# A nanobody against a Paenibacillus leucine-rich repeat protein

The binder covered a row of short strands and their adjoining loops on a leucine-rich repeat domain-containing protein from Paenibacillus, a surface mixing aromatic, aliphatic, polar and charged side chains. Structures and binding changes alike were computed, with nothing measured at the bench.

Target sequence: MKFKIKLLSLAFLGITAISISTAHAETTKLVEDPNLEVAIRDVLQKYSGDITVEDLEKLDTLYQTRKDIKVSSLKGLEYATNLYSLYFANNNISDVSPIANLPKLTKLALGSNKIKDISSLGALPSLTDLSVNHNDIEDVSVLSRSPKLQLLSINHNKIKDISKLGNLKDITFLNIEENQISDISSISSYKSLDRLMANDN

Starting nanobody: QVQLVESGGGLVQAGGSLRLSCTASGRSLFDYALAWFRQAPGKEREFLATVRWPNGITYYMDSVKGRFTISRDKGKNTVYLQMDSLKPEDTAVYYCTAKNLLLDDEEYWGQGTQVTVSS

The predicted pose of the binder on its target:
Amino acid sequence: MKFKIKLLSLAFLGITAISISTAHAETTKLVEDPNLEVAIRDVLQKYSGDITVEDLEKLDTLYQTRKDIKVSSLKGLEYATNLYSLYFANNNISDVSPIANLPKLTKLALGSNKIKDISSLGALPSLTDLSVNHNDIEDVSVLSRSPKLQLLSINHNKIKDISKLGNLKDITFLNIEENQISDISSISSYKSLDRLMANDN
Amino acid sequence: QVQLVESGGGLVQAGGSLRLSCTASGRSLFDYALAWFRQAPGKEREFLATVRWPNGITYYMDSVKGRFTISRDKGKNTVYLQMDSLKPEDTAVYYCTAKNLLLDDEEYWGQGTQVTVSS
């Protein structure tokens, strides 16, 4: 459907300026990134018509479904109010605000993206597992608002101060390797901690 | 901490079928993608197919698409590779792998199972 239609369109056009894709660019779409749209359509098995709010509400787990494309924008996922798990490592994401207030979001993997600023995250009341490794993050203080964190992977960032994580009483796994952290004394209060990875700071 | 055990390999005639199984233990697979690789003698390991454990979404390399089917059974903690229309070129050791979707630096491998396709 999607890929074969593009080839047929090229065969008929005397100019490349006229396509159904150009007409869609003039309308407001809930999901503007075509690479995010592909992942949503693959998960929902919906390959025709517009992606609706009702469609987005059906998402409980969303994954990178194609190896050869990169997602750059999460816009539209603010309507995915039933999303439990989001796994978009190895993409081009920089803005996490669309997922900032998702009430059921429990597992979030955004490693190897273009993220510098996570302060736009709200309180994620259900979040237990977070990986934002291999980004450019400096300030993790917003994560103190996710009191249920059990697994946190923030390795390969630019973090200097982890005392601002607060008291993560349920945390069992913490990876802070490859940052610029000089003082890890705050982690002595993490009584549930089973595994700590802290090399190269 | 994830242990993977492959089974179902063996000798099969060209045009035949085999079903490989890979049973996982040690941790919940909720956060994992399971995959099959193979390695023929003297060649590098070749990725074949993957399935996302939580929702069952699959991806296949073109070389096996249409002939091989990856699937999983959550109740048995098992991933399968159904291999149909087998060719002598499919002769290899087949490996099951598990990659953590959340912790992208955690990857586990089984010991492999031999598949031999005779002409």
């Amino acid at each position: 459907m999607k890929f074969k239609i593009k080839l047929l369109s090229l065969a008929f056009l005397g100019i490349t300026a006229i396509s159904i894709s150009t007409a869609h660019a003039e309308t407001t779409k809930l999901v503007e990134d075509p690479n995010l749209e592909v992942a949503i359509r693959d998960v929902l098995q919906k390959y025709s018509g517009d992606i609706t709010v009702e469609d987005l509400e059906k998402l409980d787990t969303l994954y990178q479904t194609r190896k050869d494309i990169k997602v750059s924008s999460l816009k539209g996922l603010e309507y995915a109010t039933n999303l439990y798990s989001l796994y978009f490592a190895n993409n081009n994401i920089s803005d996490v605000s669309p997922i900032a207030n998702l009430p059921k979001l429990t597992k979030l993997a955004l490693g190897s993206n273009k993220i510098k600023d996570i302060s736009s995250l709200g309180a994620l009341p259900s979040l237990t597992d977070l990986s934002v490794n291999h980004n450019d993050i400096e300030d993790v203080s917003v994560l103190s608002r996710s009191p249920k964190l059990q697994l946190l992977s923030i390795n390969h960032n630019k973090i200097k101060d982890i005392s601002k994580l607060g008291n993560l009483k349920d945390i069992t796994f913490l990876n802070i390797e490859e940052n610029q952290i000089s003082d890890i004394s705050s982690i002595s209060s993490y009584k549930s901690l089973d595994r700590l990875m802290a090399n190269d700071n | 901490q994830v242990q993977l055990v492959e089974s179902g390999g063996g000798l099969v005639q060209a045009g035949g079928s085999l079903r490989l199984s890979c049973t996982a233990s040690g941790r919940s697979l909720f956060d994992y993608a399971l995959a099959w690789f193979r390695q023929a003698p003297g060649k590098e390991r070749e990725f074949l197919a993957t399935v996302r454990w939580p929702n069952g979404i699959t991806y296949y390399m073109d070389s096996v698409k249409g002939r091989f089917t990856i699937s999983r059974d959550k109740g048995k903690n098992t991933v399968y590779l159904q291999m149909d229309s087998l060719k002598p070129e499919d002769t290899a050791v087949y490996y099951c792998t598990a990659k953590n979707l959340l912790l992208d630096d955690e990857e586990y491998w089984g010991q492999g199972t031999q598949v031999t396709v005779s002409s």

Numbering is sequential along each chain and follows no antibody scheme. Every substitution was in the binder, and each variant was compared with its parent, the best design up to that point.

1. Asp105→Glu in CDR3 left predicted affinity about level. The aspartate had only grazed target Asn175, whereas the longer glutamate lay against target His134 and hydrogen-bonded to it. The new contact brought no clear advantage, and the starting design remained the parent.

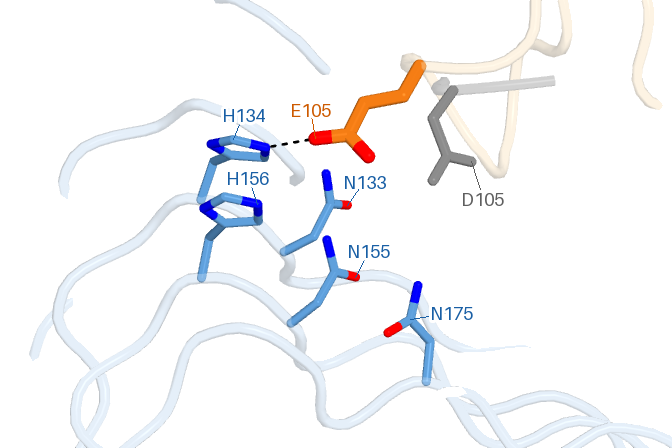
Asp105→Glu near target His134 and Asn175, with the old side chain gray, the new one orange and target residues blue. Throughout, dashed lines are the polar contacts of just the one model drawn; some don't hold up in repeat predictions, and the text doesn't count them.

2. Phe30→Trp in CDR1, with Leu103→Ile and Asp104→Ile in CDR3, gave a large predicted loss. Phe30 had rested on target Tyr84 and Lys107, Leu103 on target Leu151 and Phe173, and Asp104 had hydrogen-bonded to target Asn133, a bond isoleucine's side chain cannot make. The variant could not be placed reliably, and no single substitution can be blamed.

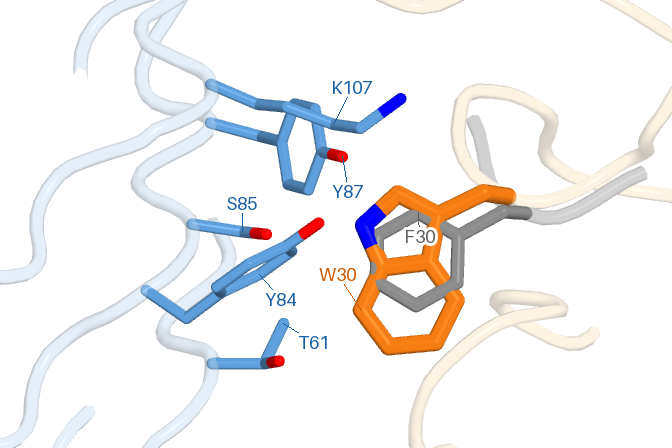
Phe30→Trp overlaid on the parent's pose, near target Tyr84, Tyr87 and Lys107.

3. With Leu102→Asn in CDR3, predicted affinity fell steeply. Leucine had touched target Ala109, Asp129, Ser131 and Leu151, with a backbone hydrogen bond to Ser131. No dependable binding mode remained, suggesting that this parent relied on the nonpolar contact.

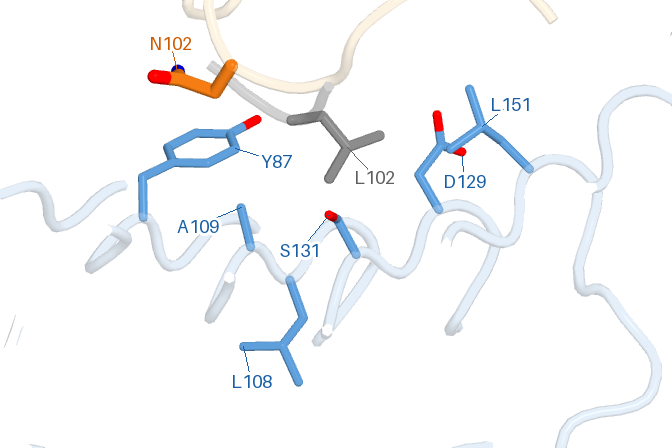
Leu102→Asn among target Ala109, Asp129, Ser131 and Leu151.

4. Leu101→Ala in CDR3 produced a large predicted loss. Leucine had leaned on the ring of target Tyr87, and the alanine variant had no settled position. A lone methyl group was probably too short to cover that aromatic surface.

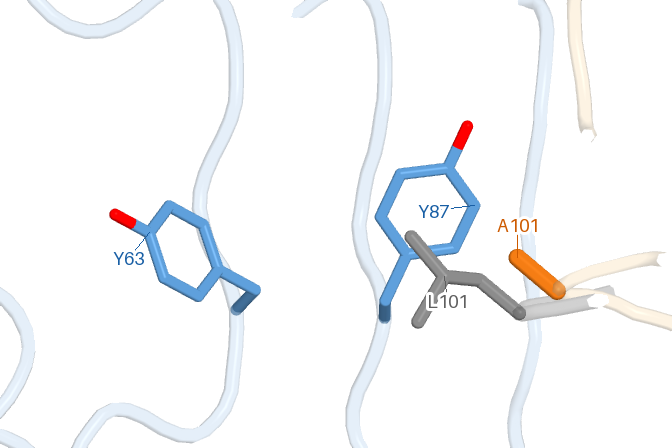
Leu101→Ala beside target Tyr63 and Tyr87.

5. Asp104→Glu made little difference to predicted affinity. The longer acid traded a hydrogen bond with target Asn133 for one with target Asn90, while binder Leu102 lost side-chain contact with target Ser131 and Leu151. Either amide apparently served as a partner, and the parent stayed.

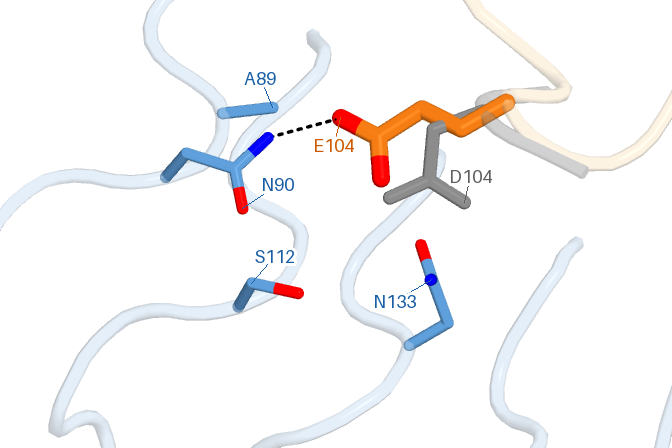
Asp104→Glu with target Asn90 and Asn133.

6. Asp31→Glu in CDR1 and Arg52→Tyr in CDR2 brought a predicted gain and became part of the parent. Glu31 kept the hydrogen bond to target Tyr87 and the salt bridge to Lys107, but no longer sat close to the like charge of target Asp129. Arg52 had touched target Tyr63 and bonded to the Gln64 backbone; tyrosine gave up that bond and spread across Thr61, Tyr63 and Tyr87. Reduced repulsion and broader aromatic contact could each have helped, but neither was tested alone.

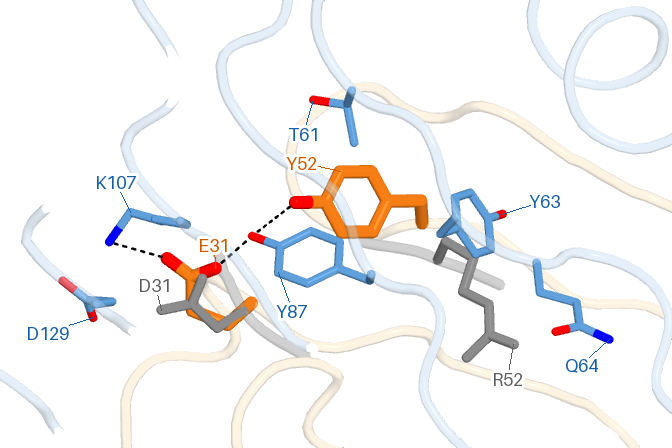
Asp31→Glu and Arg52→Tyr with target Thr61, Tyr63, Tyr87, Lys107 and Asp129.

7. Predicted affinity dropped sharply with Leu103→Tyr. Leucine had sat against target Leu151 and Phe173, and the tyrosine variant's placement was uncertain. This greasy patch may suit leucine's shape better than a rigid, hydroxyl-tipped ring.

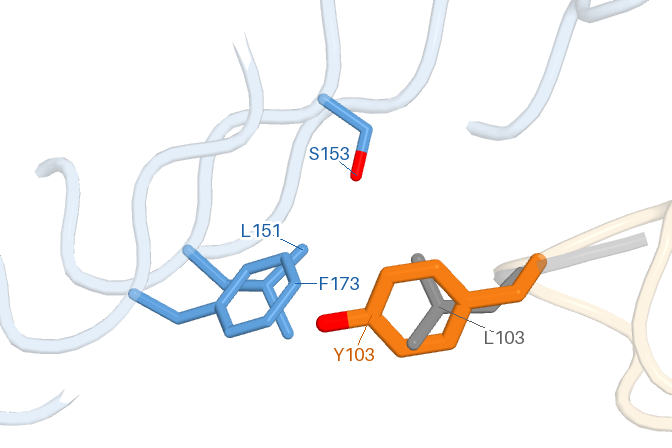
Leu103→Tyr near target Leu151, Ser153 and Phe173.

8. Arg27→Gln in CDR1, with Ile57→Leu and Tyr59→Phe in CDR2, was roughly neutral for predicted affinity and was not retained. Glutamine removed a positive charge near target Arg195. Leu57 still touched target Val43 but lacked isoleucine's backbone bond to Tyr63, and Phe59 added target Asp42 to its contacts with Thr65 and Arg66. Small effects may have cancelled.

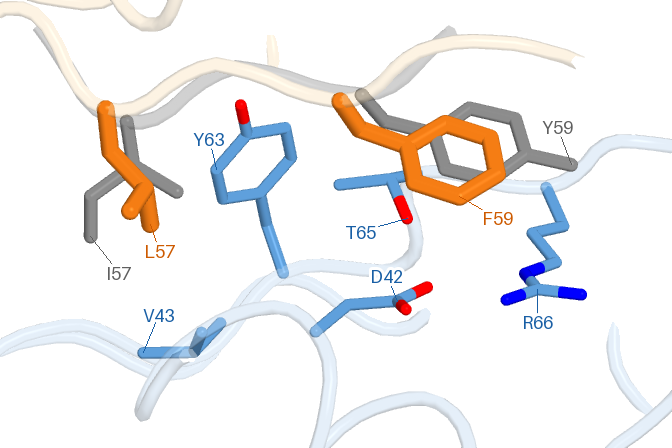
Tyr59→Phe and Ile57→Leu with target Asp42, Val43, Tyr63, Thr65 and Arg66.

9. A large predicted loss followed Tyr52→Asp and Asn55→Val in CDR2, made together with Leu103→Trp. Asn55 had held no lasting contact, but the other substitutions removed the ring covering target Thr61, Tyr63 and Tyr87 and put extra bulk where leucine had met Leu151 and Phe173. Either could explain why no reliable complex emerged.

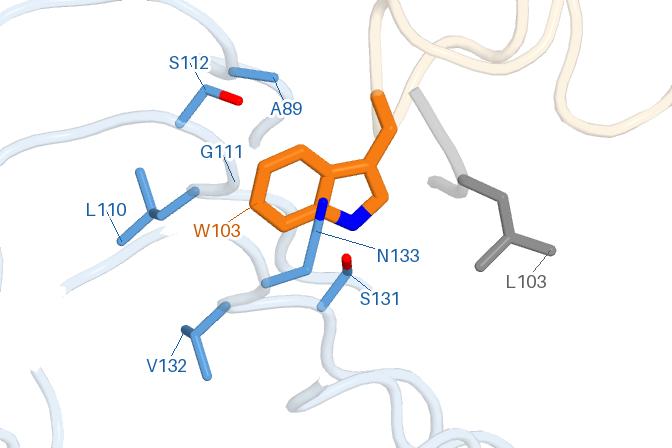
Leu103→Trp overlaid on the parent's pose, near target Ala89, Ser112, Ser131 and Asn133.

10. Asp105→Glu, made on the current parent, raised predicted affinity and was carried forward. Aspartate had no stable partner here, while glutamate lay against target His134 and hydrogen-bonded to both it and Asn155. The second bond, absent in variant 1, may explain why the extra reach now paid off.

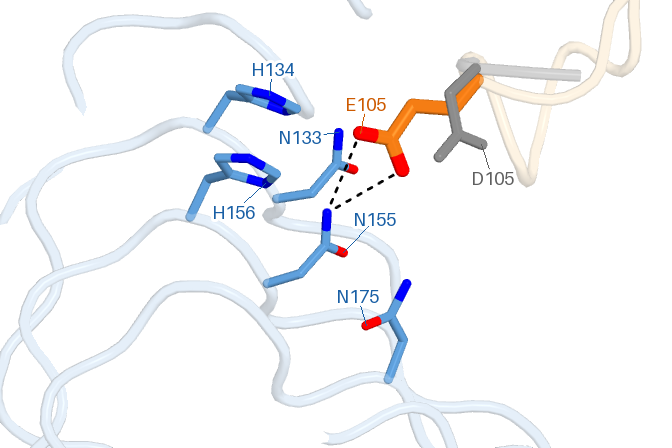
Asp105→Glu with target His134 and Asn155.

11. Tyr52→His and Glu105→Pro together caused a large predicted loss, leaving the binding mode unresolved. Histidine offered a smaller, more polar ring where tyrosine had covered target Thr61 and Tyr63. Proline could not replace the bonds to target His134 and Asn155, and would also constrain the loop. Their shares of the loss are unknown.

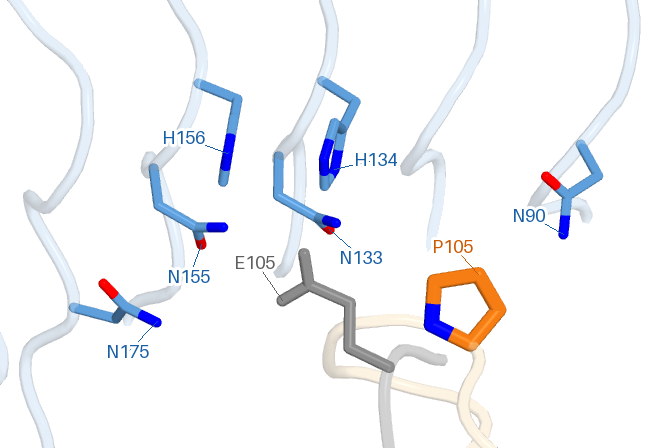
Glu105→Pro near target His134 and Asn155.

12. Leu103→Tyr, repeated on the newer parent, again lowered predicted affinity greatly. This time the ring was placed, touching target Ser153 as well as Leu151 and Phe173. Binder Asp104 and Glu105 gained hydrogen bonds, but Glu105 no longer lay against target His134, and binder Glu106 lost its salt bridge to target Arg195. Accommodating the ring may have disturbed the loop, so new contacts did not mean a better fit.

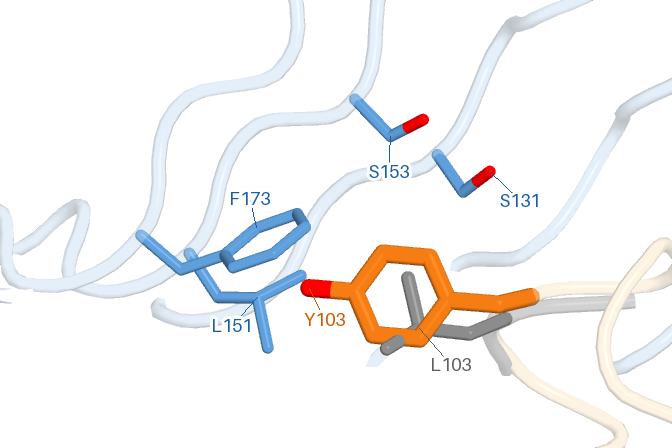
Leu103→Tyr with target Leu151, Ser153 and Phe173.

13. Leu102→Asn on this parent also gave a large predicted loss. Leucine had contacted target Tyr87, Asp129 and Leu151 while its backbone bonded to Ser131. As in variant 3, the complex became uncertain, so the amide alone seemed unable to stand in for leucine in these surroundings.

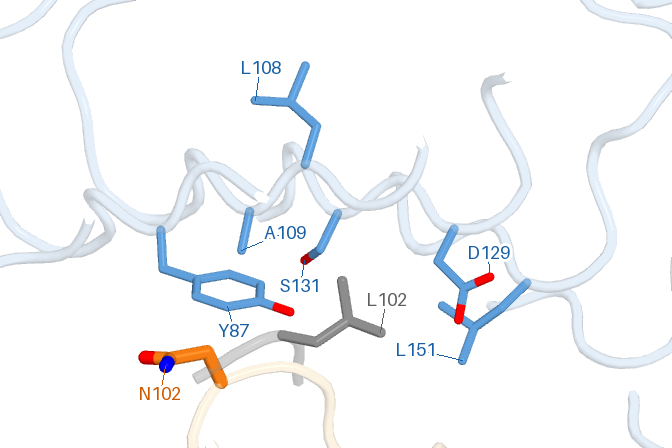
Leu102→Asn among target Tyr87, Asp129, Ser131 and Leu151.

14. Predicted affinity fell with Ile57→Tyr. The ring kept isoleucine's contact with target Val43, reached Tyr63 and hydrogen-bonded to Asp60. These added contacts do not account for the decline, and isoleucine stayed.

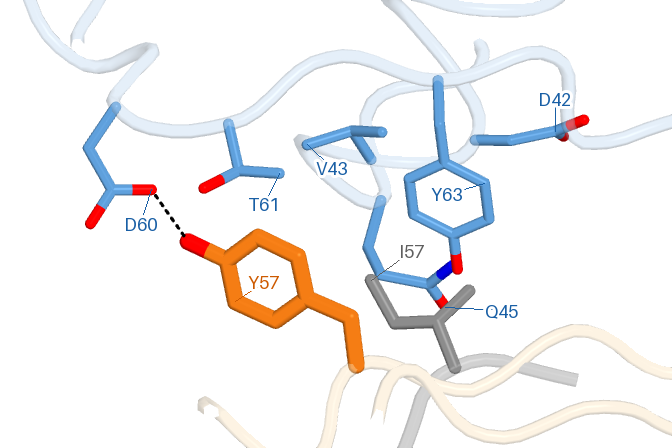
Ile57→Tyr with target Val43, Asp60 and Tyr63.

15. Thr58→Ala in CDR2 yielded a predicted gain and joined the parent. Neither residue touched the target consistently, so the contacts offer no explanation. An indirect effect on loop shape is possible.

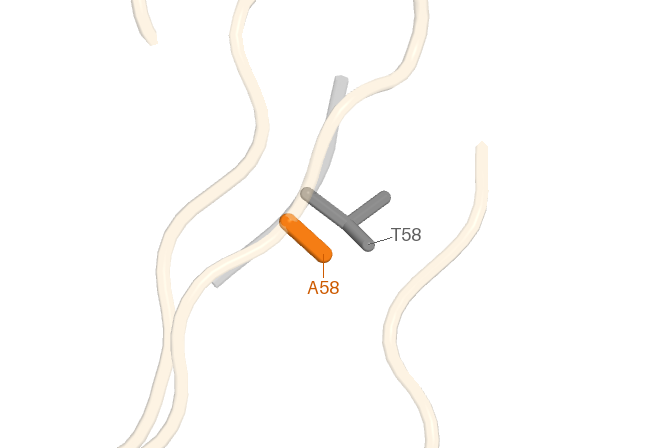
Thr58→Ala, with no target residue near enough to be drawn.

16. Combining Tyr52→Leu, Leu102→Ser and Glu105→Lys led to a large predicted loss, with no trustworthy placement. The substitutions removed the ring against target Thr61 and Tyr63, shrank the side chain touching Tyr87 and Asp129, and reversed the charge beside His134 and Asn155. Any of them could have contributed.

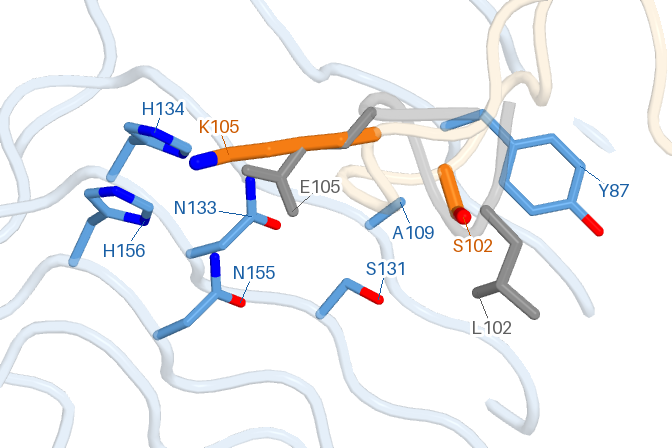
Leu102→Ser and Glu105→Lys overlaid on the parent's pose, near target Tyr87, Ser131, His134 and Asn155.

17. Predicted affinity rose with Phe30→Arg, Lys99→Glu in CDR3 and Leu102→Asn, and all were kept. Position 30 had no persistent contact before or after. Lys99 had only brushed target Asn90, whereas glutamate formed a salt bridge with target Lys67. Asn102 preserved the Tyr87 contact and the backbone bond to Ser131, and hydrogen-bonded to target Asp129. Since asparagine alone had twice brought predicted losses, the new salt bridge may have steadied the loop enough to accept it, although the parent had also acquired Ala58 and no variant separated these effects.

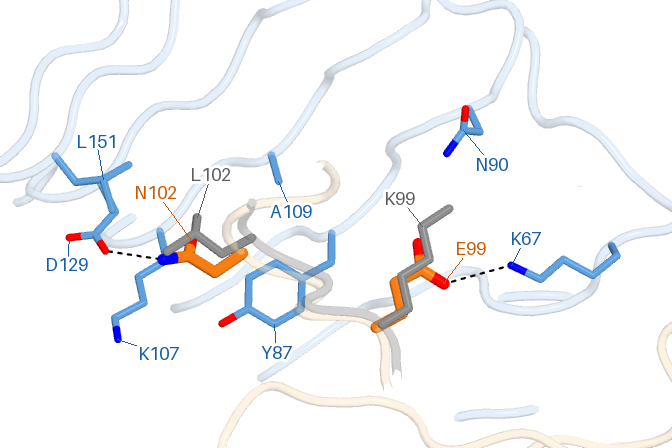
Leu102→Asn and Lys99→Glu with target Lys67, Tyr87 and Asp129.

18. Glu31→Asp, Asn102→Leu and Asp104→Pro resulted in a large predicted loss. Asp31 kept the salt bridge to target Lys107 and added a bond to Tyr87. Leu102 gained contact with target Leu151 but lost the bonds to Asp129 and Ser131, while Pro104 still touched target Ala89 but lost the bond to Asn133. Binder Asn55 and Tyr59 also lost hydrogen bonds. Both restored residues had been tolerated earlier, which makes proline a suspect without isolating it.

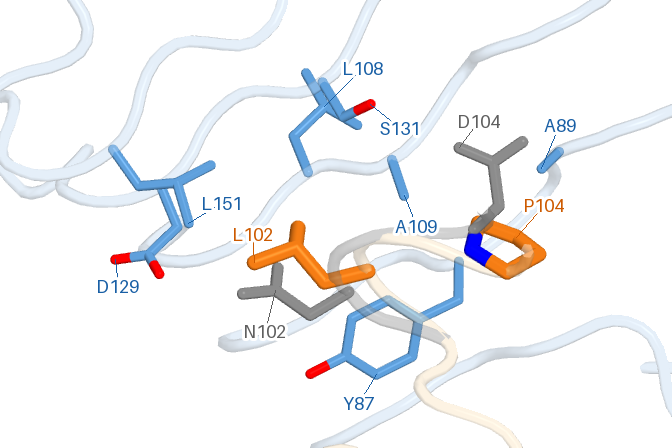
Asn102→Leu and Asp104→Pro with target Tyr87, Ala89, Asp129, Ser131 and Leu151.

The best design was variant 17, carrying Phe30→Arg, Asp31→Glu, Arg52→Tyr, Thr58→Ala, Lys99→Glu, Leu102→Asn and Asp105→Glu. It showed a large predicted gain over the start and a confidently modelled interface.

Final nanobody: QVQLVESGGGLVQAGGSLRLSCTASGRSLREYALAWFRQAPGKEREFLATVYWPNGIAYYMDSVKGRFTISRDKGKNTVYLQMDSLKPEDTAVYYCTAENLNLDEEEYWGQGTQVTVSS

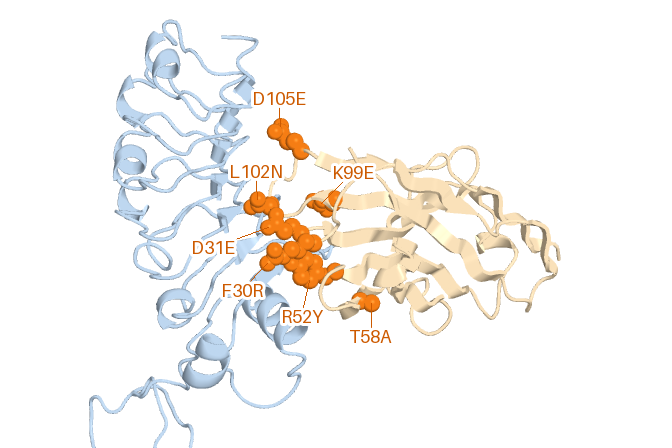
The final complex, with the target pale blue, the binder pale orange and side chains that differ from the start as orange spheres.

Against this target, the predictions favored nonpolar contact on the exposed aromatic rings: binder Tyr52 over target Thr61 and Tyr63, Leu101 against Tyr63, Thr65 and Tyr87, and Leu103 against Phe173. Around these they favored acidic side chains with enough reach, with binder Glu31 meeting target Lys107, Glu99 meeting Lys67, and Glu105 meeting His134 and Asn155. Position 104 accepted either acid as a partner for a target asparagine. Position 102 was context-dependent: leucine suited the earlier parents, and asparagine bonding to target Asp129 was favored only alongside Arg30, Ala58 and Glu99.

The predictions argued against trimming Leu101 to alanine or putting tyrosine at 57 or 103. Every variant that replaced Tyr52 or Leu103, or placed proline at 104 or 105, also lost predicted affinity, though most of these carried other substitutions too.